An arginine on a loop, near a serine and two aromatic residues on strands, marks this site on an ester cyclase from Sphingomonadales. The rest is mostly the target's N-terminal methionine and the helix that follows it.

Target sequence: MSRNLPMLGRHLAAENDHDLAGTLATLHPDCEFYDHATQQTWTGHAGAEAHYRQHWQAFDVTVERAAGQISFWQGDDVYVAQAVWRGTHIGEFLGIAPSGRQIEQPFTVFVHFRDGLMVAEEFFYDLASLMQQIGGPGIAALDALPFRNAA

Starting helical minibinder, 91 residues: SIVELQARILKEDQAEFERVRNDPELHKEALKKARSLVQELEFIISELEGEYAADPGSELLRDTIKDLKKILAKAKVARGKAEAANARLNS

This is the structural model for those sequences.
Amino acid sequence: MSRNLPMLGRHLAAENDHDLAGTLATLHPDCEFYDHATQQTWTGHAGAEAHYRQHWQAFDVTVERAAGQISFWQGDDVYVAQAVWRGTHIGEFLGIAPSGRQIEQPFTVFVHFRDGLMVAEEFFYDLASLMQQIGGPGIAALDALPFRNAA
Amino acid sequence: SIVELQARILKEDQAEFERVRNDPELHKEALKKARSLVQELEFIISELEGEYAADPGSELLRDTIKDLKKILAKAKVARGKAEAANARLNS
Repeated sequence: MSRNLPMLGRHLAAENDHDLAGTLATLHPDCEFYDHATQQTWTGHAGAEAHYRQHWQAFDVTVERAAGQISFWQGDDVYVAQAVWRGTHIGEFLGIAPSGRQIEQPFTVFVHFRDGLMVAEEFFYDLASLMQQIGGPGIAALDALPFRNAA
Repeated sequence: SIVELQARILKEDQAEFERVRNDPELHKEALKKARSLVQELEFIISELEGEYAADPGSELLRDTIKDLKKILAKAKVARGKAEAANARLNS
């Protein structure tokens, strides 16, 4: 059992309640957020606020884990998990106007701890899949690839 | 009379207590916290149960899960009381 599991649970509950103050309270002042799909980075509590407010506004999002999804700790200080973003596309995201569509986006996250606080999160997911769900650009190119038509 | 004055002062103090006790915003915050605690505990217990499944000989994991489930049961009772109180104020 990682010593950081209680703080992670506190963070997830606050995040899913869209409680900014509660969420920031679990974050190290030097925290960094990396979205490896969009290549965006946010730093500090101000960056964290921008990250959460954008995602909450765009999707009314919650982070959920489904049965059979893997999680584990690398030592005490790194949590690795499969999870799912669920919500509704109700606000602008990456220049894409709200579509009103439901989203369900699998992702992998690495959560780093330092001094008992979350100091980094890294998100890995299929941005083309998310764009397809909300009617964003670029998805038609995947359908043109030879392997997509090899049925 | 002095008795009548004291009774009036006590009545005014009691009215202040009732205003604070019946503040809808304080009840909403208490409910939010009660729900958040249940979410936190359910997540932690679920993660530890996965670890225990991979290490079923661990007495530490077994006993920790058992203790947390007792705390969760109490948190669920508190949430139910907060939900009932909040429903009365909003109905």

Nothing was measured: all structures and outcomes came from computational prediction. Mutations were always in the binder, and each design was built on and compared with the best so far, the template.

## Design 1

Together, p.Gln39Arg, p.Glu40Gln and p.Ala54Glu severely compromised predicted affinity. In the binder's second helix, Gln39 had hydrogen-bonded to target Asp17, Glu40 had rested against target Gly9 and Arg10, and Ala54 had made no regular contact. The mutant could not be placed reliably, leaving the cause open.

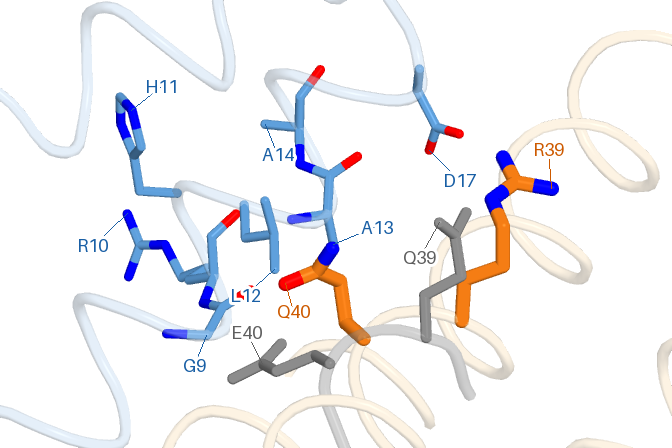
The p.Glu40Gln and p.Gln39Arg mutations, overlaid on the template's pose near target Arg10 and Asp17, with old side chains gray, new ones orange and target residues blue. Only one of the repeated predictions is pictured each time, with dashes for its possible hydrogen bonds; the text follows the consensus of the predictions, so the two can differ.

## Design 2

For modelled binding, p.Ser36Pro, p.Ile44Val and p.Glu47Gln were very harmful, and no convincing pose emerged. Binder Ile44 had covered target Leu5 and Pro6, while Glu47 had formed a salt bridge with target Arg65 and hydrogen bonds to target Ser71 and Tyr79. Glutamine cannot form that bridge, valine is shorter, and proline disrupts helices, so any could have contributed.

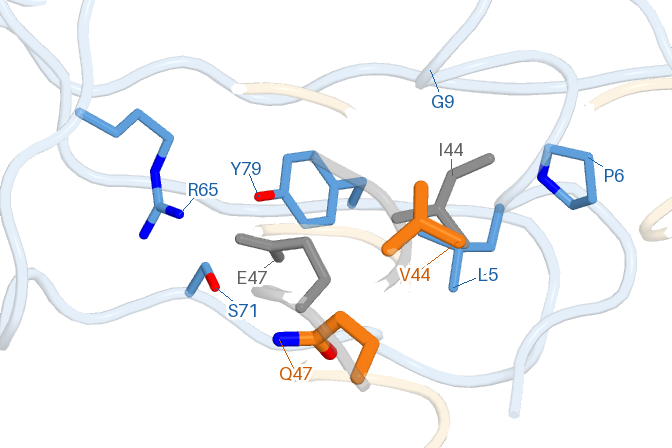
The p.Glu47Gln and p.Ile44Val mutations with target Leu5, Pro6, Arg65 and Tyr79.

## Design 3

The verdict on p.Glu29Lys, p.Ala34Val and p.Leu60Tyr was improved predicted binding. In the third helix, the new Tyr60 reached target Met1, which leucine had not, while binder Thr64 let go of it. The other two stayed off the interface. An aromatic ring suits methionine's sulfur-bearing side chain, a plausible though unisolated explanation. This became the template.

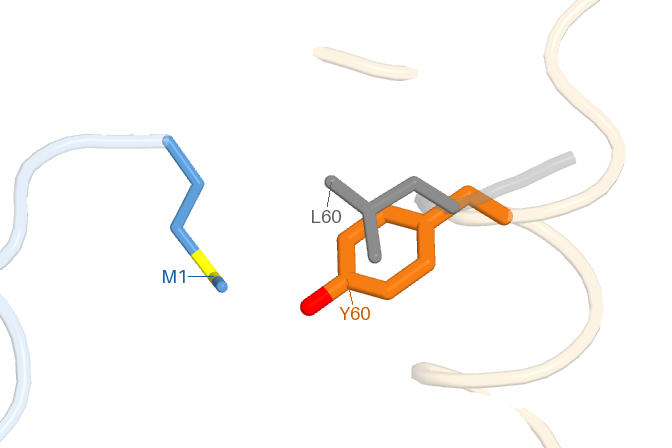
The p.Leu60Tyr mutation beside target Met1.

## Design 4

The p.Ser91Gln mutation was likely a wash for predicted binding. Neither side chain engaged the target from the binder's C-terminus, and the template stayed.

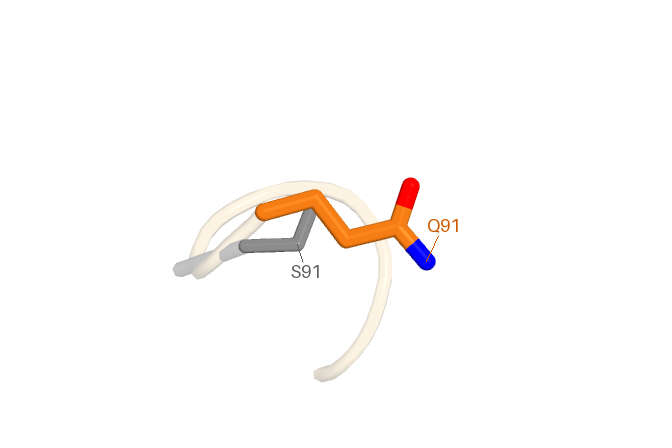
The p.Ser91Gln mutation, with no target residue close enough to draw.

## Design 5

With p.Gly50Asp, p.Tyr60Glu and p.Asp67Asn, the modelled association seemed to deteriorate. Binder Glu60 gave up the tyrosine's contact with target Met1, and binder Leu5 lost target Pro6. Positions 50 and 67 remained out of contact, so replacing a ring with a charge beside methionine was the likeliest cause.

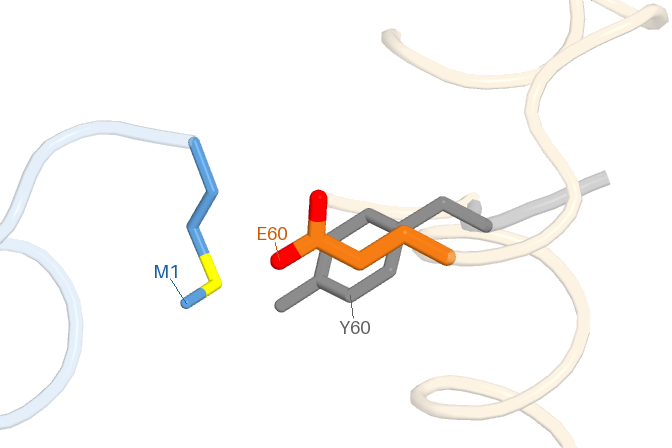
The p.Tyr60Glu mutation near target Met1.

## Design 6

The form carrying p.Ile9Val, p.Ser36Thr and p.Glu51Ala was predicted to perform worse than the template. Binder positions 9 and 36 only grazed the target, before and after. Alanine, however, could not keep binder Glu51's hydrogen bond to the backbone of target Met1, which may have loosened the hold on that terminus.

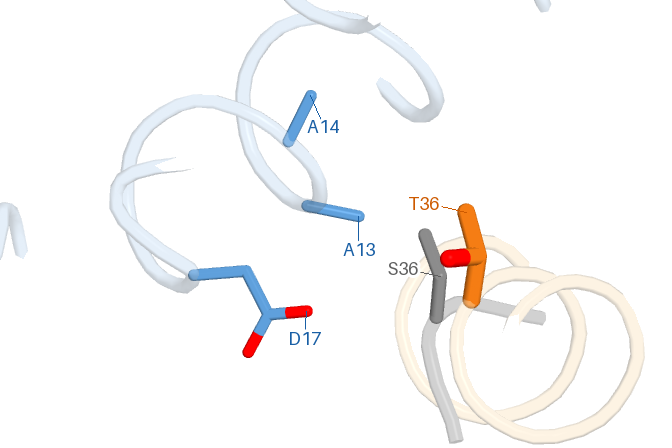
The p.Ser36Thr mutation near target Ala13, Ala14 and Asp17.

## Design 7

Combining p.Gln39Glu, p.Ile44Trp and p.Tyr60Phe sharply reduced predicted affinity and left the pose uncertain. Glutamate would put a like charge beside target Asp17, and tryptophan might crowd target Leu5, where isoleucine had fitted. Phenylalanine retained a ring at binder position 60, but could not be judged separately.

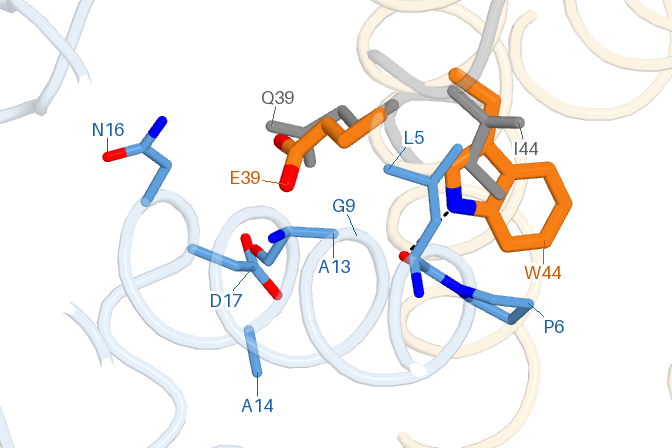
The p.Ile44Trp and p.Gln39Glu mutations with target Leu5, Pro6 and Asp17.

## Design 8

For computed binding, p.Gln6Tyr was beneficial. In the binder's first helix, glutamine had merely brushed target Pro6, whereas tyrosine packed against it. Aromatic faces pair well with proline rings, which probably explained the gain from this lone mutation. It was carried into the template.

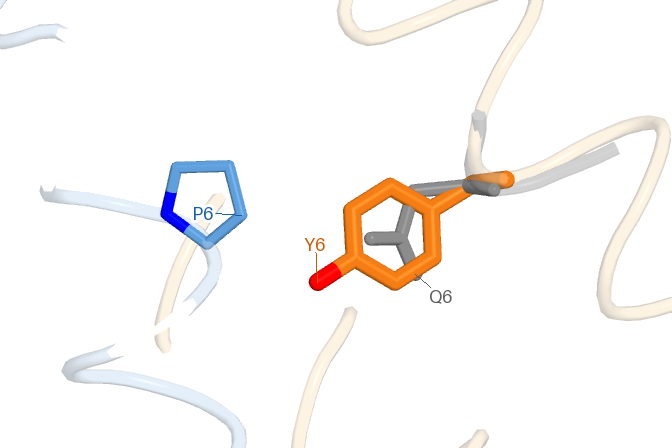
The p.Gln6Tyr mutation beside target Pro6.

## Design 9

The verdict on p.Ile2Met, p.Phe43Ser and p.Ile44Phe was greatly reduced predicted binding, without a dependable pose. Binder Ile2 had touched target Met1 and Pro6, and Phe43 had lain across target Leu8, Gly9 and Leu12. Glycine leaves room on a helix for a flat ring. Serine could hardly fill it, though the other mutations may also have hurt.

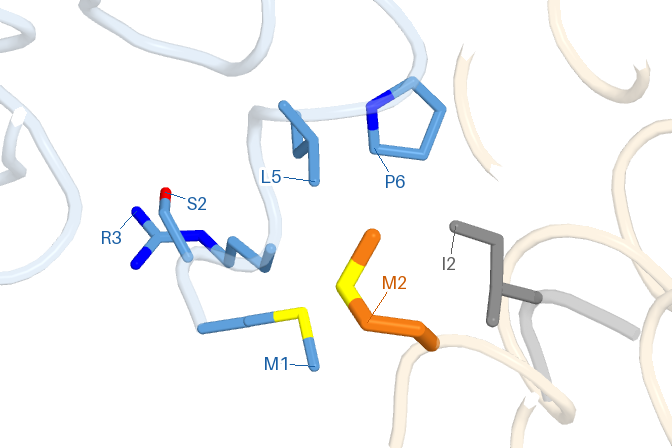
The p.Ile2Met mutation near target Met1 and Pro6.

## Design 10

The set of p.Tyr6Asn, p.Gln39Ile and p.Glu47Ser was likely a major setback for predicted binding. Binder Asn6 left target Pro6, and Ile39 traded the hydrogen bond to target Asp17 for packing on target Ala13. Ser47 kept only target Leu5, abandoning the polar network. Binder Lys32 gained a salt bridge to target Asp17, and Glu51 packed against target Met1, apparently too little to compensate.

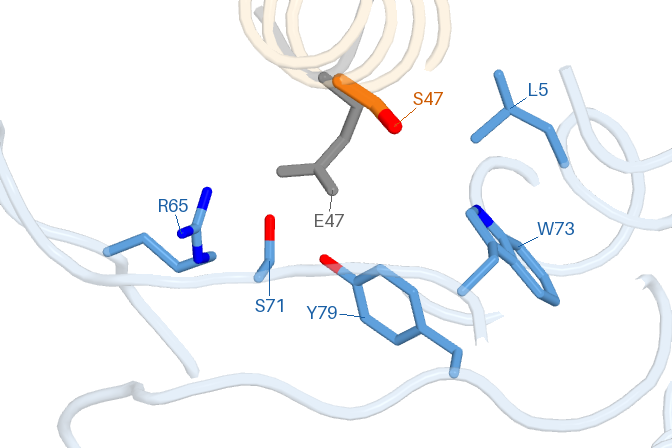
The p.Glu47Ser mutation with target Leu5, Arg65, Ser71 and Tyr79.

## Design 11

With p.Ile2Phe, p.Tyr6Ala and p.Phe43Tyr, the modelled association seemed to deteriorate badly. The pose shifted: binder Tyr43 left target Leu8 and Gly9 for Ala13 and a hydrogen bond to Asn16, keeping Leu12. Binder Phe2 lost target Met1, and binder Ala6 and Leu5 lost target Pro6. The added hydroxyl may have drawn the ring out of place as the first helix's grip weakened.

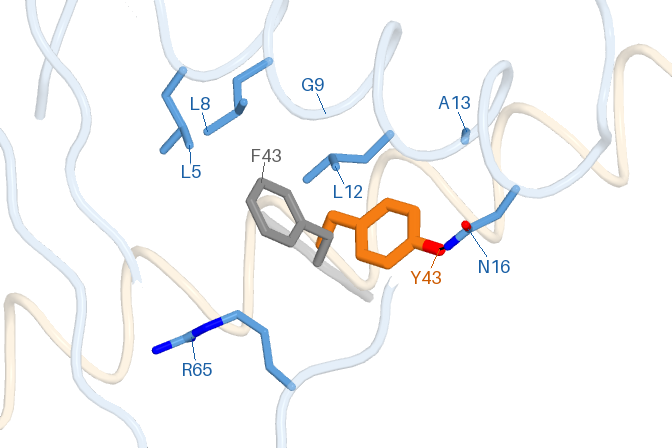
The p.Phe43Tyr mutation with target Leu8, Gly9, Leu12 and Asn16.

## Design 12

The p.Glu47Leu form was predicted to perform worse than the template. Leucine packed against target Leu5, Leu8, Leu12, Arg65 and Tyr79, with a backbone hydrogen bond involving target Ser71, but forfeited the salt bridge and the hydrogen bond to target Tyr79. Binder Phe43 moved from target Leu8 and Gly9 toward Ala13 and Asn16, and Glu51 lost its bond to target Met1. Wider nonpolar contact apparently could not replace a carboxylate matched to polar partners.

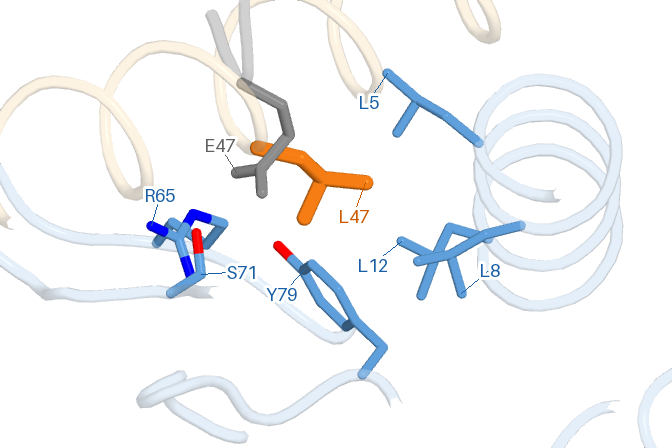
The p.Glu47Leu mutation among target Leu5, Arg65, Ser71 and Tyr79.

## Design 13

Together, p.Leu5Val, p.Glu40Asp and p.Glu51Ala heavily compromised predicted affinity, and the binder found no credible placement. Each shortened a contacting side chain, facing target Pro6, Gly9 and Arg10, and Met1, respectively. Lost reach was a reasonable guess, but the blame could not be divided.

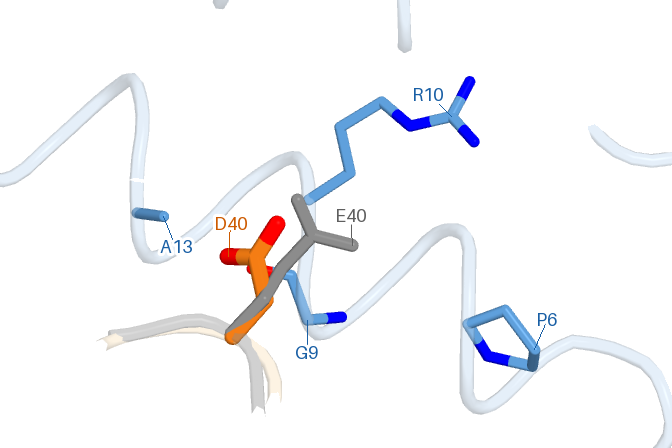
The p.Glu40Asp mutation overlaid on the template's pose near target Gly9 and Arg10.

## Design 14

For predicted binding, p.Asp13Tyr, p.Glu40Gln and p.Ala78Leu were beneficial, and all three entered the template. Binder Gln40 lay against target Gly9 and Arg10 as glutamate had, and the other two made no steady contact, so the contacts did not explain the gain. Gln40 had also appeared in design 1, suggesting that its companions caused that loss.

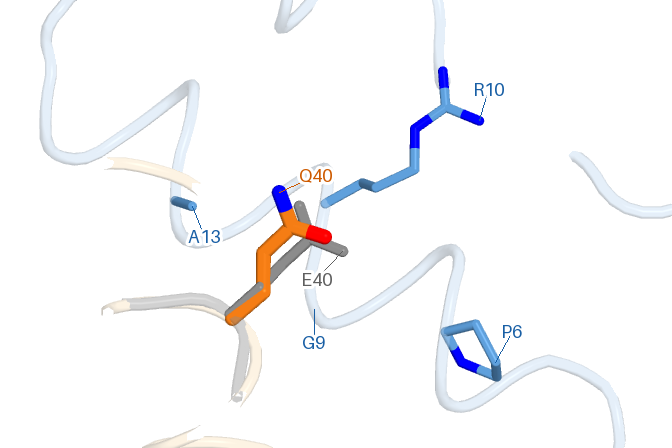
The p.Glu40Gln mutation beside target Gly9 and Arg10.

## Design 15

The verdict on p.Leu5Val, p.Ser36Val and p.Ile44Tyr was much weaker predicted binding, with no trustworthy pose. Tyrosine may have fitted poorly where binder Ile44 met target Leu5. The valines, replacing a contact with target Pro6 and a glancing one near target Ala13, are also less suited to helices than leucine.

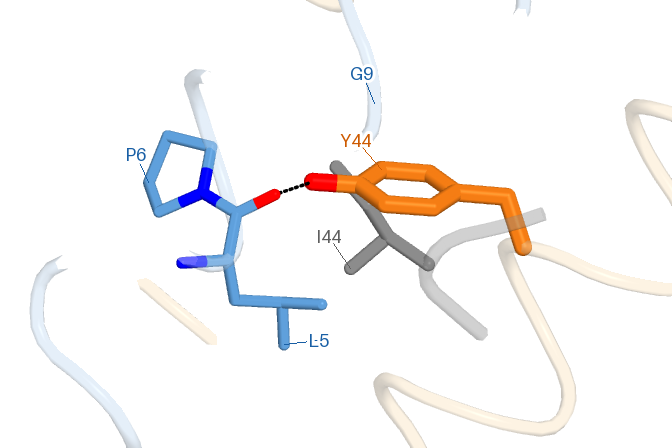
The p.Ile44Tyr mutation with target Leu5, Pro6 and Gly9.

## Design 16

The combination of p.Tyr6Leu, p.Glu47His and p.Leu48Phe was likely a severe setback for predicted binding, and the pose was unresolved. It removed the ring facing target Pro6 and the charge paired with target Arg65, and added bulk where binder Leu48 had met target Met1 and Leu5. Any of these might have mattered.

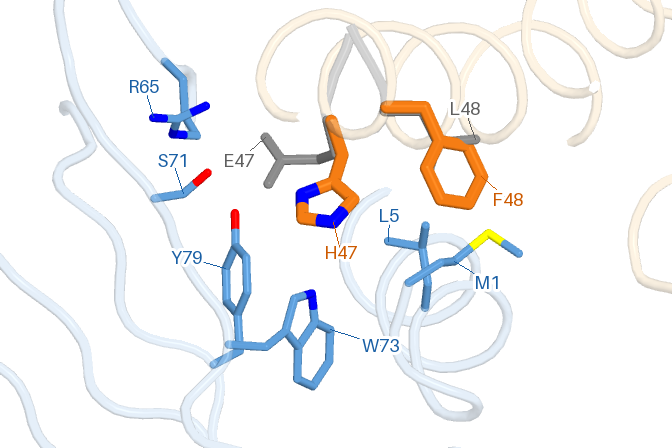
The p.Glu47His and p.Leu48Phe mutations overlaid on the template's pose near target Met1, Leu5 and Arg65.

## Design 17

With p.Phe43Leu, p.Glu51Asp and p.Tyr60Ser, the modelled association seemed to deteriorate sharply. Binder Leu43 retained only target Leu12, Asp51 just skimmed target Met1, and Ser60 lost it altogether. Binder Leu5 and Tyr6 also released target Pro6, and Gln39 lost its bond to target Asp17. The smaller side chains seemingly loosened the wider interface.

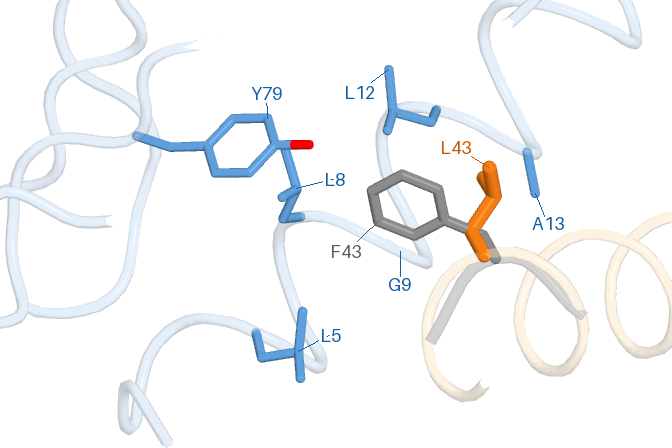
The p.Phe43Leu mutation with target Leu8, Gly9 and Leu12.

## What the target wants

Design 14 was the best, with a confidently modelled interface and far better predicted binding than the start. It carried p.Gln6Tyr, p.Asp13Tyr, p.Glu29Lys, p.Ala34Val, p.Glu40Gln, p.Leu60Tyr and p.Ala78Leu.

Final sequence: SIVELYARILKEYQAEFERVRNDPELHKKALKKVRSLVQQLEFIISELEGEYAADPGSEYLRDTIKDLKKILAKAKVLRGKAEAANARLNS

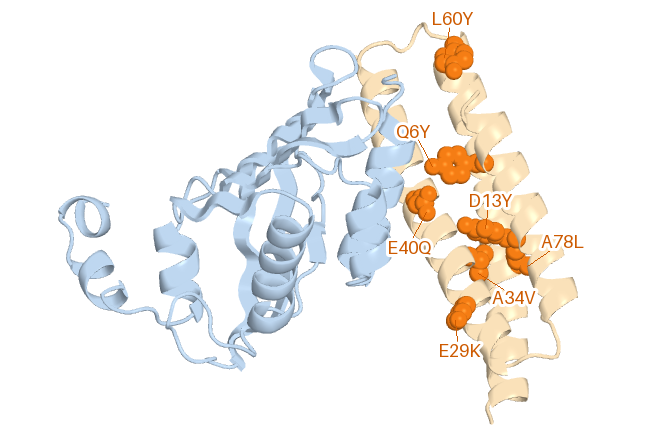
The final complex, with the target pale blue, the binder pale orange and side chains that differ from the start as orange spheres.

The predictions favored glutamate at binder position 47, meeting target Arg65, Ser71 and Tyr79, and tyrosine at position 6, against target Pro6. Single mutations supported both.

The remaining preferences were inferred from combined mutations. Along the target helix, they favored binder Phe43 over target Leu8, Gly9 and Leu12, Gln39 bonding to target Asp17, and glutamine or glutamate at 40. Around the target's N-terminus, they favored aliphatic binder residues at 2, 5, 44 and 48, with Tyr60 against target Met1 and Glu51 reaching its backbone.

The predictions argued against removing the charge at binder position 47, putting aromatic bulk at 44, replacing Phe43 even with tyrosine, or shortening the side chains that held target Met1 and Pro6.